# Editing a minibinder against an Arcicella receiver domain

The surface this binder covered was mostly one helix of its target, a response regulator receiver domain-containing protein from Arcicella, plus a neighbouring strand and loop. The helix offered both greasy and polar side chains, while the loop carried aspartates and threonines. The binder was an 89-residue, four-helix miniprotein.

Target sequence: MELKCVIIDDEPRASLILVNFANRLNDLIVLDTFDTLKGGFDYLKSINYEVDIVFLDVQLNKESSIEHLLKTGEDKMLNIVFTSAYRASLFQDKNVQYFDWLEKPIPYRKFEELINNFRNK

Starting binder: MTERERKMAELLRKLKKFVRAVFEFAASGGISEEDAREIVKALFASNNEEAGEILRELAKEYGASEENAERAYRLLVDLVAYAEKLMSE

The two are predicted to dock like this:
Amino acid sequence: MELKCVIIDDEPRASLILVNFANRLNDLIVLDTFDTLKGGFDYLKSINYEVDIVFLDVQLNKESSIEHLLKTGEDKMLNIVFTSAYRASLFQDKNVQYFDWLEKPIPYRKFEELINNFRNK
Amino acid sequence: MTERERKMAELLRKLKKFVRAVFEFAASGGISEEDAREIVKALFASNNEEAGEILRELAKEYGASEENAERAYRLLVDLVAYAEKLMSE
């Protein structure tokens, strides 16, 4: 079953790692990649949030993606996988909906496992 | 096909070309496919100067092709520049 995702990360090389992982899986298609919250969420809105997974960096260009979601509620429209140098426990007091959390650097095995879990949910 | 879809297809084409070049470089030095995948990841985790150093050091250490190292480096630089342009649009 082919899944569709979007990547939002201000570091192009971080996005390329995920694109490479998706390419290795063959049945996960990266629809687009963005280096700003505005660009990424404008695109998601333009496609009526019709995507399976959004890989979302926690901190982009000194902006917090978690604070963005708290203001907009867009987490309720999406299956978000956060990517971060930090553990999820550092953000446990925030009331944002997400499917999973990937700590950077992301091993392929953890990426593959996440996608398998998503398929079996 | 939209303009963004065509640009993403081009990004993927550049990515595949770069990854293949790293595998060819690795093979020229007897480096396993598993280790070649780690090399790809390390190159992405590095800036251009560091990536060049990694490829040069591996070529020296494993007797791998310097020509293949240079090709992989050029493809990485091209890929990253394209990605930076695309992602900022």

All structures and binding outcomes here came from computer prediction, not measurement. Every edit was on the binder, and each round was compared with the baseline, the best design up to that point.

## Round 1: leucine 79 to tryptophan, valine 80 to isoleucine

In the binder's fourth helix, Leu79 rested against target Leu16 and Val80 against target Arg13. Scoring these edits suggested much poorer binding. The variant could not be placed reliably on the target. Both replacements were larger, so crowding was a plausible cause.

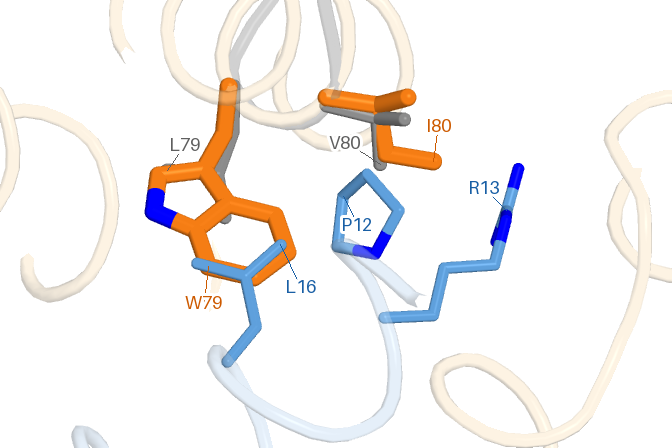
Leucine 79 to tryptophan and valine 80 to isoleucine, laid onto the earlier pose near target Pro12, Arg13 and Leu16, with old side chains gray, new ones orange and target residues blue. These views use one predicted model apiece and draw its polar contacts as dashes; the text follows the consensus of the predictions, so the two can differ.

## Round 2: leucine 76 to tyrosine, alanine 83 to methionine

In the same helix, Leu76 grazed target Arg13 and Ala83 met target Leu16. The pair seemed to diminish predicted affinity sharply. Tyr76 hydrogen-bonded to Arg13, and Met83 reached target Pro12, Leu16 and Thr33. However, binder Met87 lost target Ser15 and Thr33, and binder Arg4 lost its hydrogen bond to the Thr33 backbone. The added bulk may have displaced useful neighbours.

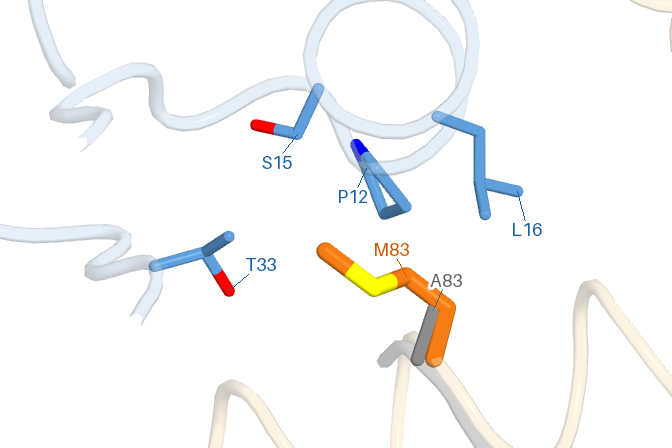
Alanine 83 to methionine, with target Pro12, Ser15, Leu16 and Thr33.

## Round 3: arginine 37 to lysine, methionine 87 to arginine

Binder Arg37, in the second helix, leaned on target Arg24 despite their like charges. Met87, late in the fourth, lay against target Pro12, Ser15 and Thr33 and made a backbone hydrogen bond with Asp35. With these edits, affinity was expected to fall steeply.

Lys37 kept the repulsion but lost the packing. Arg87 hydrogen-bonded to target Ser15 and the Asp9 backbone and touched Asp35, probably a poor exchange for methionine's nonpolar fit.

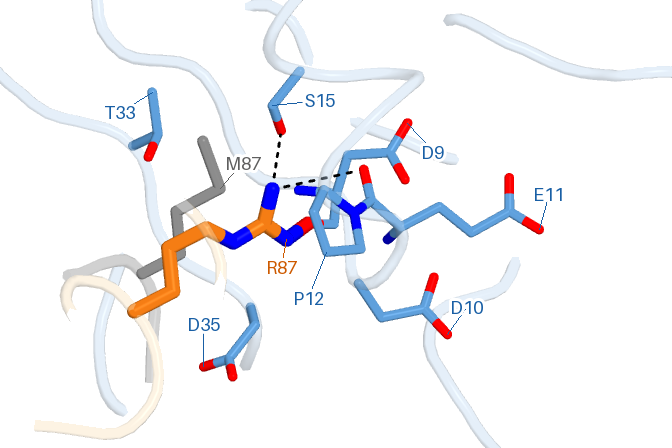
Methionine 87 to arginine, with target Asp9, Pro12, Ser15, Thr33 and Asp35.

## Round 4: valine 80 to serine, alanine 83 to asparagine

Binder Val80 and Ala83 provided small nonpolar contacts to target Arg13 and Leu16. As for these edits, the modelled binding was far looser. Ser80 hydrogen-bonded to Arg13, and Asn83 to the target Pro12 backbone while still touching Leu16. Binder Arg4 and Met87 lost their hold on target Thr33, and Met87 its bond with Asp35. The new bonds may not have repaid the cost of taking polar groups out of water.

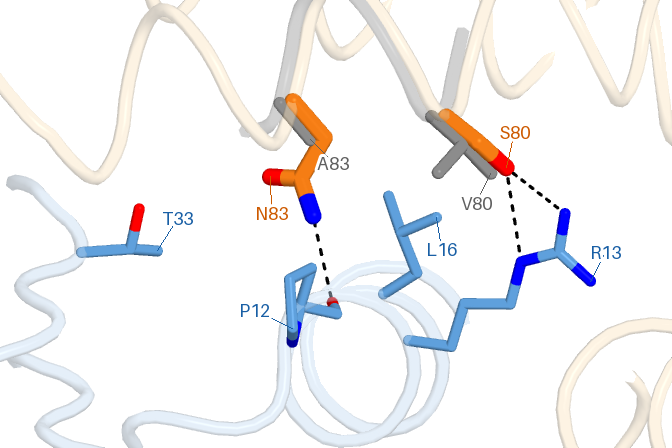
Valine 80 to serine and alanine 83 to asparagine, with target Pro12, Arg13, Leu16 and Thr33.

## Round 5: leucine 15 to methionine, lysine 16 to methionine

In the binder's first helix, Leu15 sat against target Val19 and Asn20, and Lys16 against target Asn23. The prediction for two methionines pointed to poorer binding. Met15 kept leucine's partners and added target Leu16, while Met16 only brushed Asn23. Leucine's shape may have mattered more than extra reach.

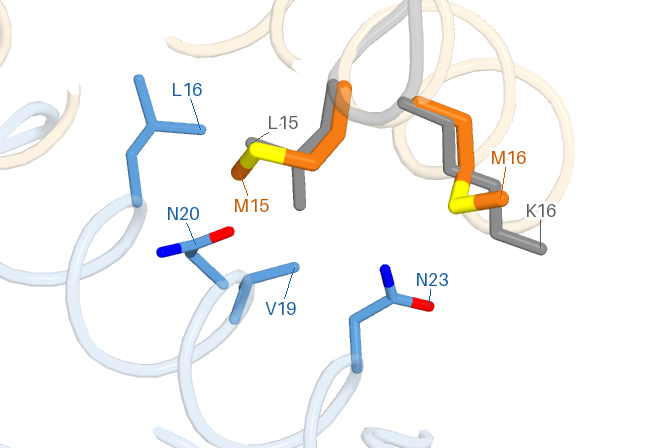
Leucine 15 and lysine 16 to methionine, with target Leu16, Val19, Asn20 and Asn23.

## Round 6: leucine 15 to phenylalanine, glutamate 84 to valine

Binder Leu15 covered target Val19 and Asn20, and Glu84, in the fourth helix, touched target Pro12. These edits appeared to cut computed affinity severely. No dependable complex emerged. The ring may have fitted badly, or valine, a poor helix former, may have unsettled its helix.

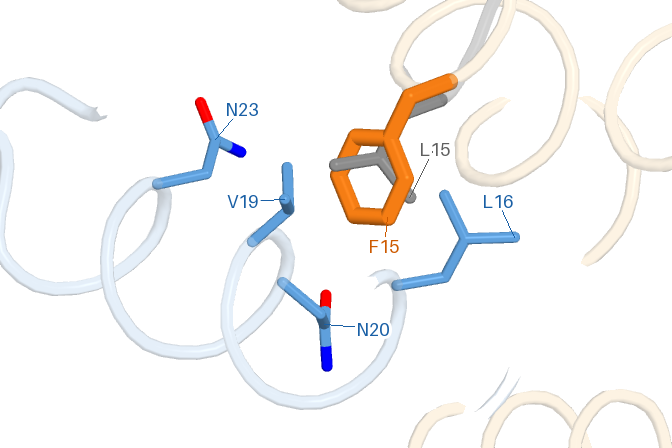
Leucine 15 to phenylalanine, with target Leu16, Val19, Asn20 and Asn23.

## Round 7: leucine 15 to isoleucine, lysine 16 to asparagine

These binder positions faced target Val19, Asn20 and Asn23. With both edited, affinity was predicted to drop a long way. Ile15 kept its partners and, like binder Leu11, gained target Leu16. Asn16 hydrogen-bonded to Asn23, while binder Arg4 lost its bond to target Thr33. The contacts hardly explained so large a decline, though both replacements favor helices less than the originals.

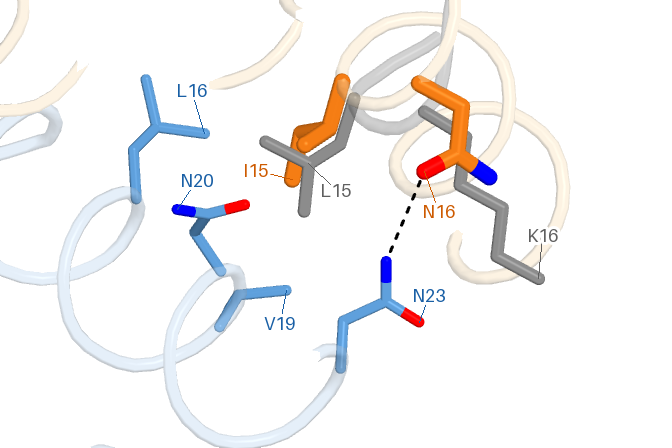
Leucine 15 to isoleucine and lysine 16 to asparagine, with target Leu16, Val19, Asn20 and Asn23.

## Round 8: leucine 15 to phenylalanine, serine 88 to aspartate

Binder Leu15 lay on target Val19 and Asn20, while Ser88, in the tail, skimmed target Asp35. For this pair, the model gave far looser binding. Again the placement was uncertain. Phe15, shared with round 6, was the natural suspect, although Asp88 could also have repelled Asp35.

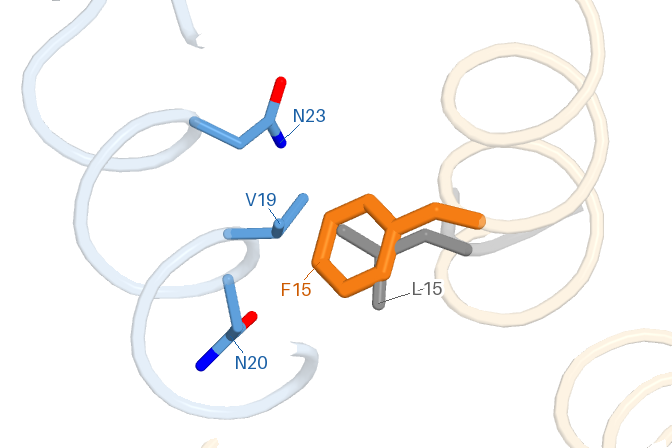
Leucine 15 to phenylalanine, with target Val19, Asn20 and Asn23.

## Round 9: arginine 4 to lysine, leucine 79 to arginine

Binder Arg4, in the first helix, formed a salt bridge with target Asp32 and a hydrogen bond to the Thr33 backbone. Leu79 touched target Leu16. Scoring the edits suggested much weaker binding. No trustworthy arrangement was found. A charge beside greasy Leu16 was probably costly, and lysine may not have reproduced arginine's bonding geometry.

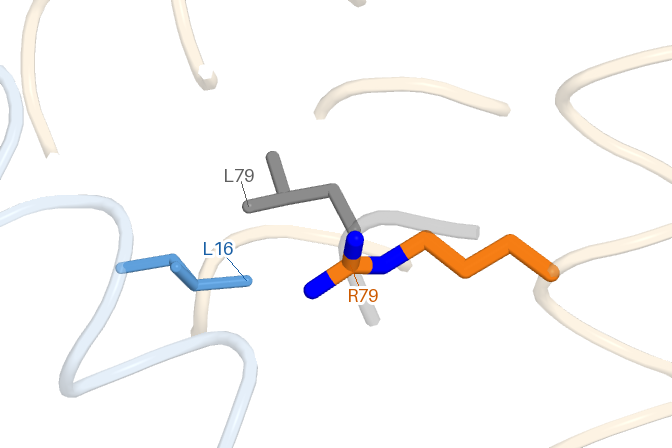
Leucine 79 to arginine, laid onto the earlier pose beside target Leu16.

## Round 10: lysine 41 to asparagine, leucine 86 to phenylalanine

Binder Lys41, in the second helix, rested on target Phe21, while Leu86, in the fourth, had no consistent target partner. The edits seemed to enhance predicted affinity, and both entered the baseline.

Asn41 kept Phe21, and Phe86 lightly touched target Asp32 and Thr33. Binder Arg4 gained packing against Asp32 as Met8 lost it, and binder Leu12 and Lys16 eased away from target Asn23. Removing a positive charge near target Arg24 may have helped, but neither edit was tested alone.

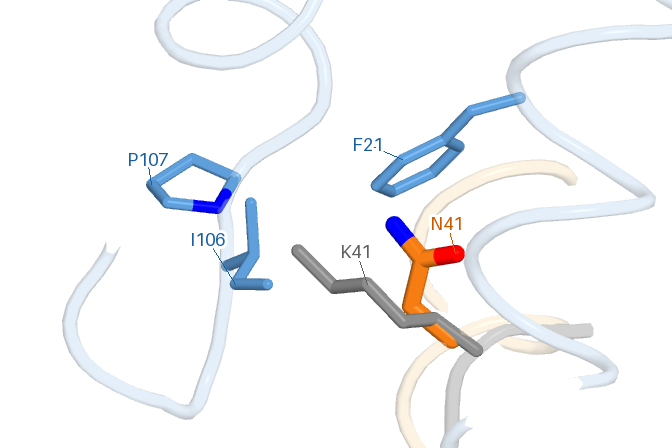
Lysine 41 to asparagine, with target Phe21, Ile106 and Pro107.

## Round 11: phenylalanine 44 to isoleucine, methionine 87 to isoleucine

Binder Phe44, in the second helix, covered target Leu16 and Ile17. Met87 spanned target Pro12, Ser15, Thr33 and Asp35. With two isoleucines, affinity was expected to stay about level, and the baseline was kept.

Ile44 held both partners and added packing and a backbone hydrogen bond to target Arg13, while binder Leu43 lost its own bond there. Ile87 touched Pro12 and Asp35, and binder Asn41 bonded to target Asn20. Retained nonpolar coverage probably explained the tolerance, though gains could have masked losses.

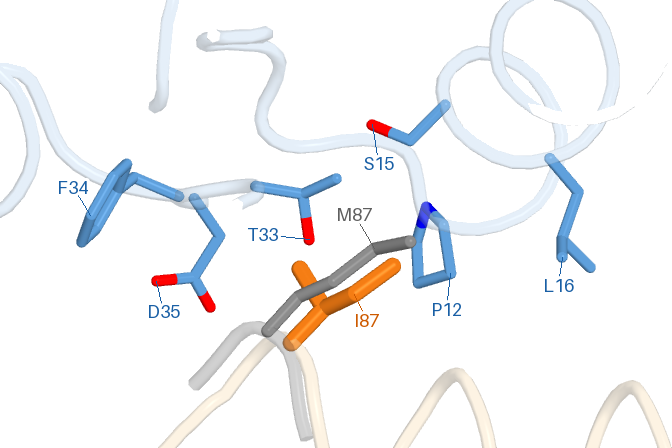
Methionine 87 to isoleucine, with target Pro12, Ser15, Thr33 and Asp35.

## Round 12: valine 19 to methionine, leucine 76 to phenylalanine

Binder Val19, in the first helix, only grazed target Asn20, as Leu76 did target Arg13. Here the modelled binding was much looser. Met19 settled against Asn20, but Phe76 remained marginal. Binder Leu43 lost its backbone bond to Arg13, and Met8 shifted from target Val30 to Asp32. As in round 2, a ring at 76 may have disturbed the fit.

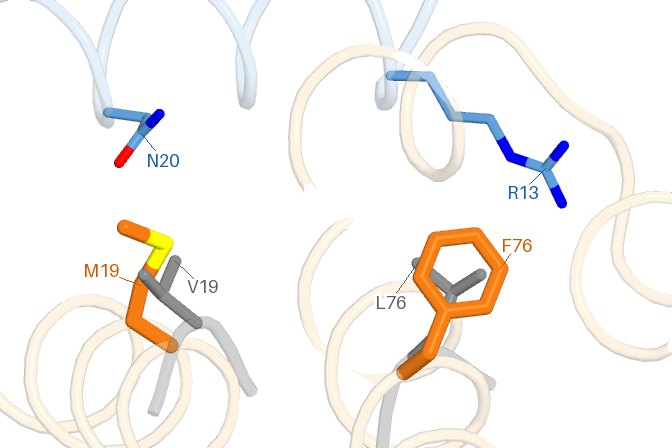
Valine 19 to methionine and leucine 76 to phenylalanine, with target Arg13 and Asn20.

## Round 13: phenylalanine 44 to isoleucine, leucine 79 to lysine

Binder Phe44 and Leu79 both pressed on target Leu16, with Phe44 also meeting Ile17. The prediction indicated far poorer binding. The model found no convincing docking. Since Ile44 had been tolerated in round 11, the likelier cause was lysine's charge on a hydrophobic patch.

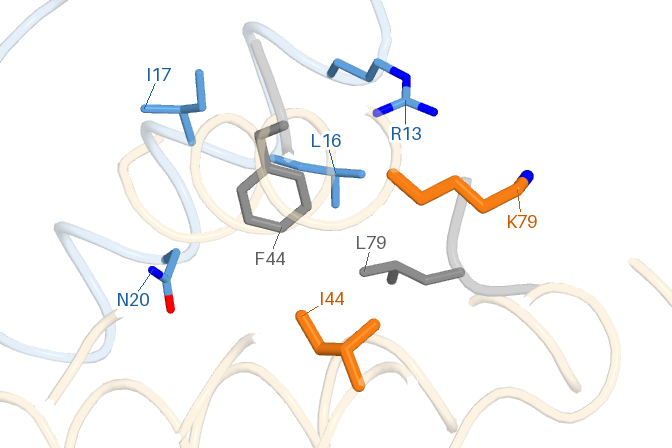
Phenylalanine 44 to isoleucine and leucine 79 to lysine, laid onto the earlier pose near target Arg13, Leu16, Ile17 and Asn20.

## Round 14: lysine 16 to arginine, methionine 87 to leucine

Binder Lys16 now only brushed target Asn23, while Met87 bridged the target's helix and loop. These edits appeared to reduce computed affinity greatly. Arg16 hydrogen-bonded to Asn23, but Leu87 kept just a faint touch on target Thr33. Unlike isoleucine, it lost target Pro12 and Asp35, suggesting that greasiness without the matching shape was insufficient.

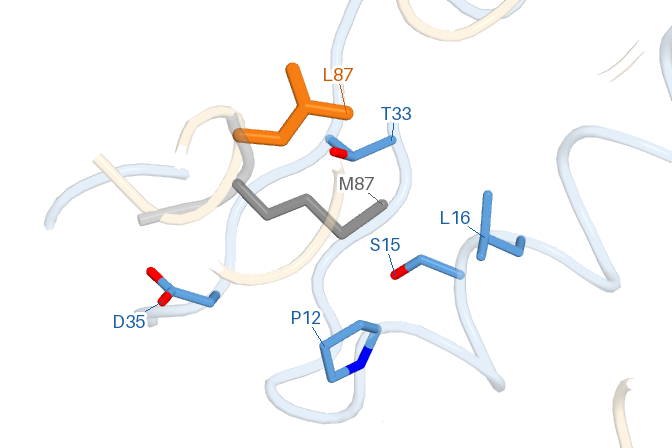
Methionine 87 to leucine, with target Pro12, Ser15, Thr33 and Asp35.

## Round 15: asparagine 41 to aspartate, leucine 79 to phenylalanine

Binder Asn41 touched target Phe21, and Leu79 touched target Leu16. With these edits, affinity was predicted to decrease heavily. Asp41 left Phe21 for a salt bridge with target Arg24 and a hydrogen bond to Asn20. Phe79 still met Leu16, but binder Phe44 lost both Leu16 and Ile17. That lost packing probably outweighed the attractive charge pair.

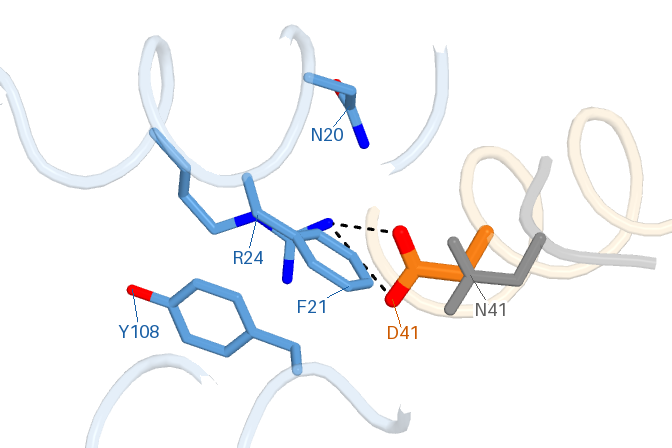
Asparagine 41 to aspartate, with target Asn20, Phe21, Arg24 and Tyr108.

## Round 16: leucine 79 to alanine, glutamate 84 to arginine

Binder Leu79 lay against target Leu16, and Glu84 against target Pro12. For this combination, the modelled binding was looser. Arg84 kept Pro12 and binder Met87 gained packing with target Phe34 and Asp35, but Ala79 scarcely reached Leu16. Alanine probably left a gap that leucine had filled.

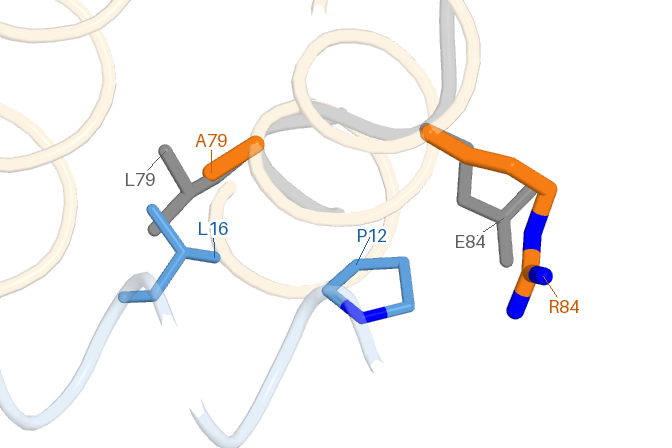
Leucine 79 to alanine and glutamate 84 to arginine, with target Pro12 and Leu16.

## Round 17: glutamate 61 to arginine, glutamate 89 to glutamine

Neither binder Glu61, in the third helix, nor Glu89, the last residue, had a lasting target contact. Scoring the edits suggested better binding, and both joined the baseline.

Arg61 stayed off the interface. Gln89 hydrogen-bonded to target Asp32 and the Thr33 backbone, lay against Phe34, and bonded through its own backbone to Asp35 and Thr36. Binder Met87 gained target Leu16, while Met8 lost target Val30. Neutralizing the side chain plausibly let the tail approach the acidic loop, although Arg61 could have contributed indirectly.

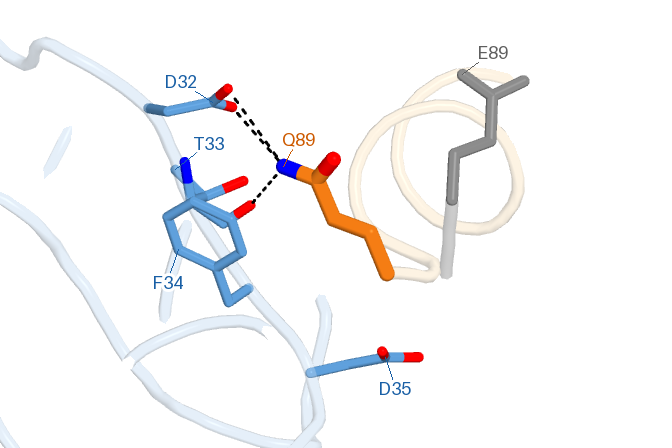
Glutamate 89 to glutamine, with target Asp32, Thr33, Phe34 and Asp35.

## Round 18: arginine 4 to tyrosine, leucine 11 to glutamate

In the binder's first helix, Arg4 lay along target Asp32 in a salt bridge, and Leu11 skimmed target Leu16. The pair seemed to diminish predicted affinity drastically. No bound arrangement could be trusted. Tyrosine could not supply the salt bridge, and glutamate brought a charge near the greasy patch, so either could have been responsible.

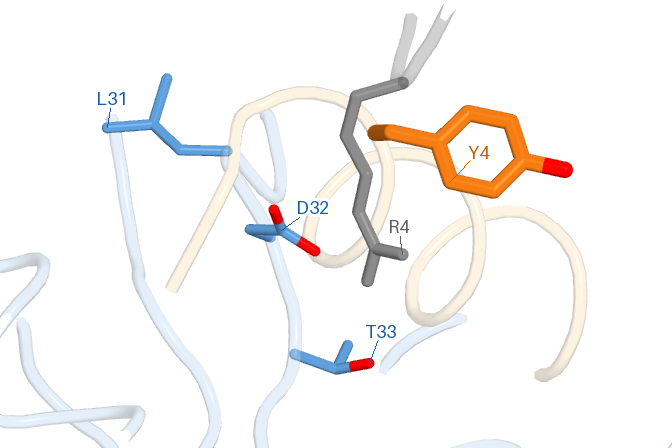
Arginine 4 to tyrosine, laid onto the earlier pose near target Leu31, Asp32 and Thr33.

## The final design

The best design came from round 17 and carried lysine 41 to asparagine, glutamate 61 to arginine, leucine 86 to phenylalanine and glutamate 89 to glutamine. It was predicted to bind far better than the start, with a confidently modelled interface.

Final binder: MTERERKMAELLRKLKKFVRAVFEFAASGGISEEDAREIVNALFASNNEEAGEILRELAKRYGASEENAERAYRLLVDLVAYAEKFMSQ

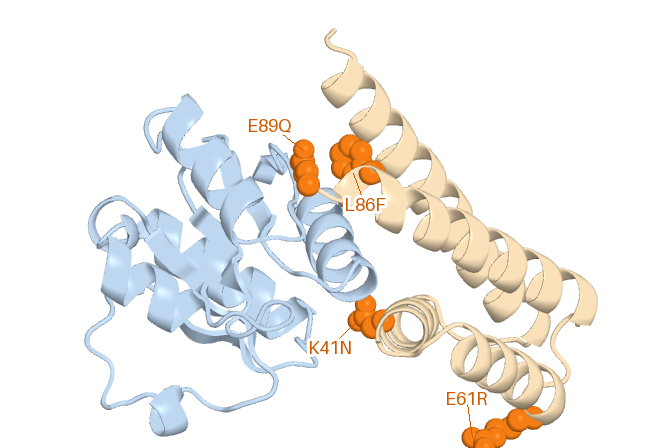
The final complex, with the target pale blue, the binder pale orange and side chains that differ from the start as orange spheres.

## What this target wants from a binder

The predictions favored close nonpolar packing around target Leu16, from binder Phe44, Leu79, Ala83 and Met87, flanked by Leu15 on target Val19 and Asn20. Leucine looked best at 15 and 79, and alanine at 83. Isoleucines at 44 and 87 were tolerated together. Target Arg13 was held by binder Val80 and by hydrogen bonds from Asn48 and the Leu43 and Ser46 backbones.

At the edges, the predictions favored binder Arg4 opposite target Asp32, neutral Asn41 against target Phe21, and Gln89 along the acidic loop. Phe86 and Arg61 accompanied the gains, but paired edits left every individual contribution uncertain.

The predictions argued against rings at binder positions 15, 76 and 79, charges beside target Leu16, and polar replacements at binder 80 and 83. New hydrogen bonds or salt bridges did not rescue variants that gave up existing packing.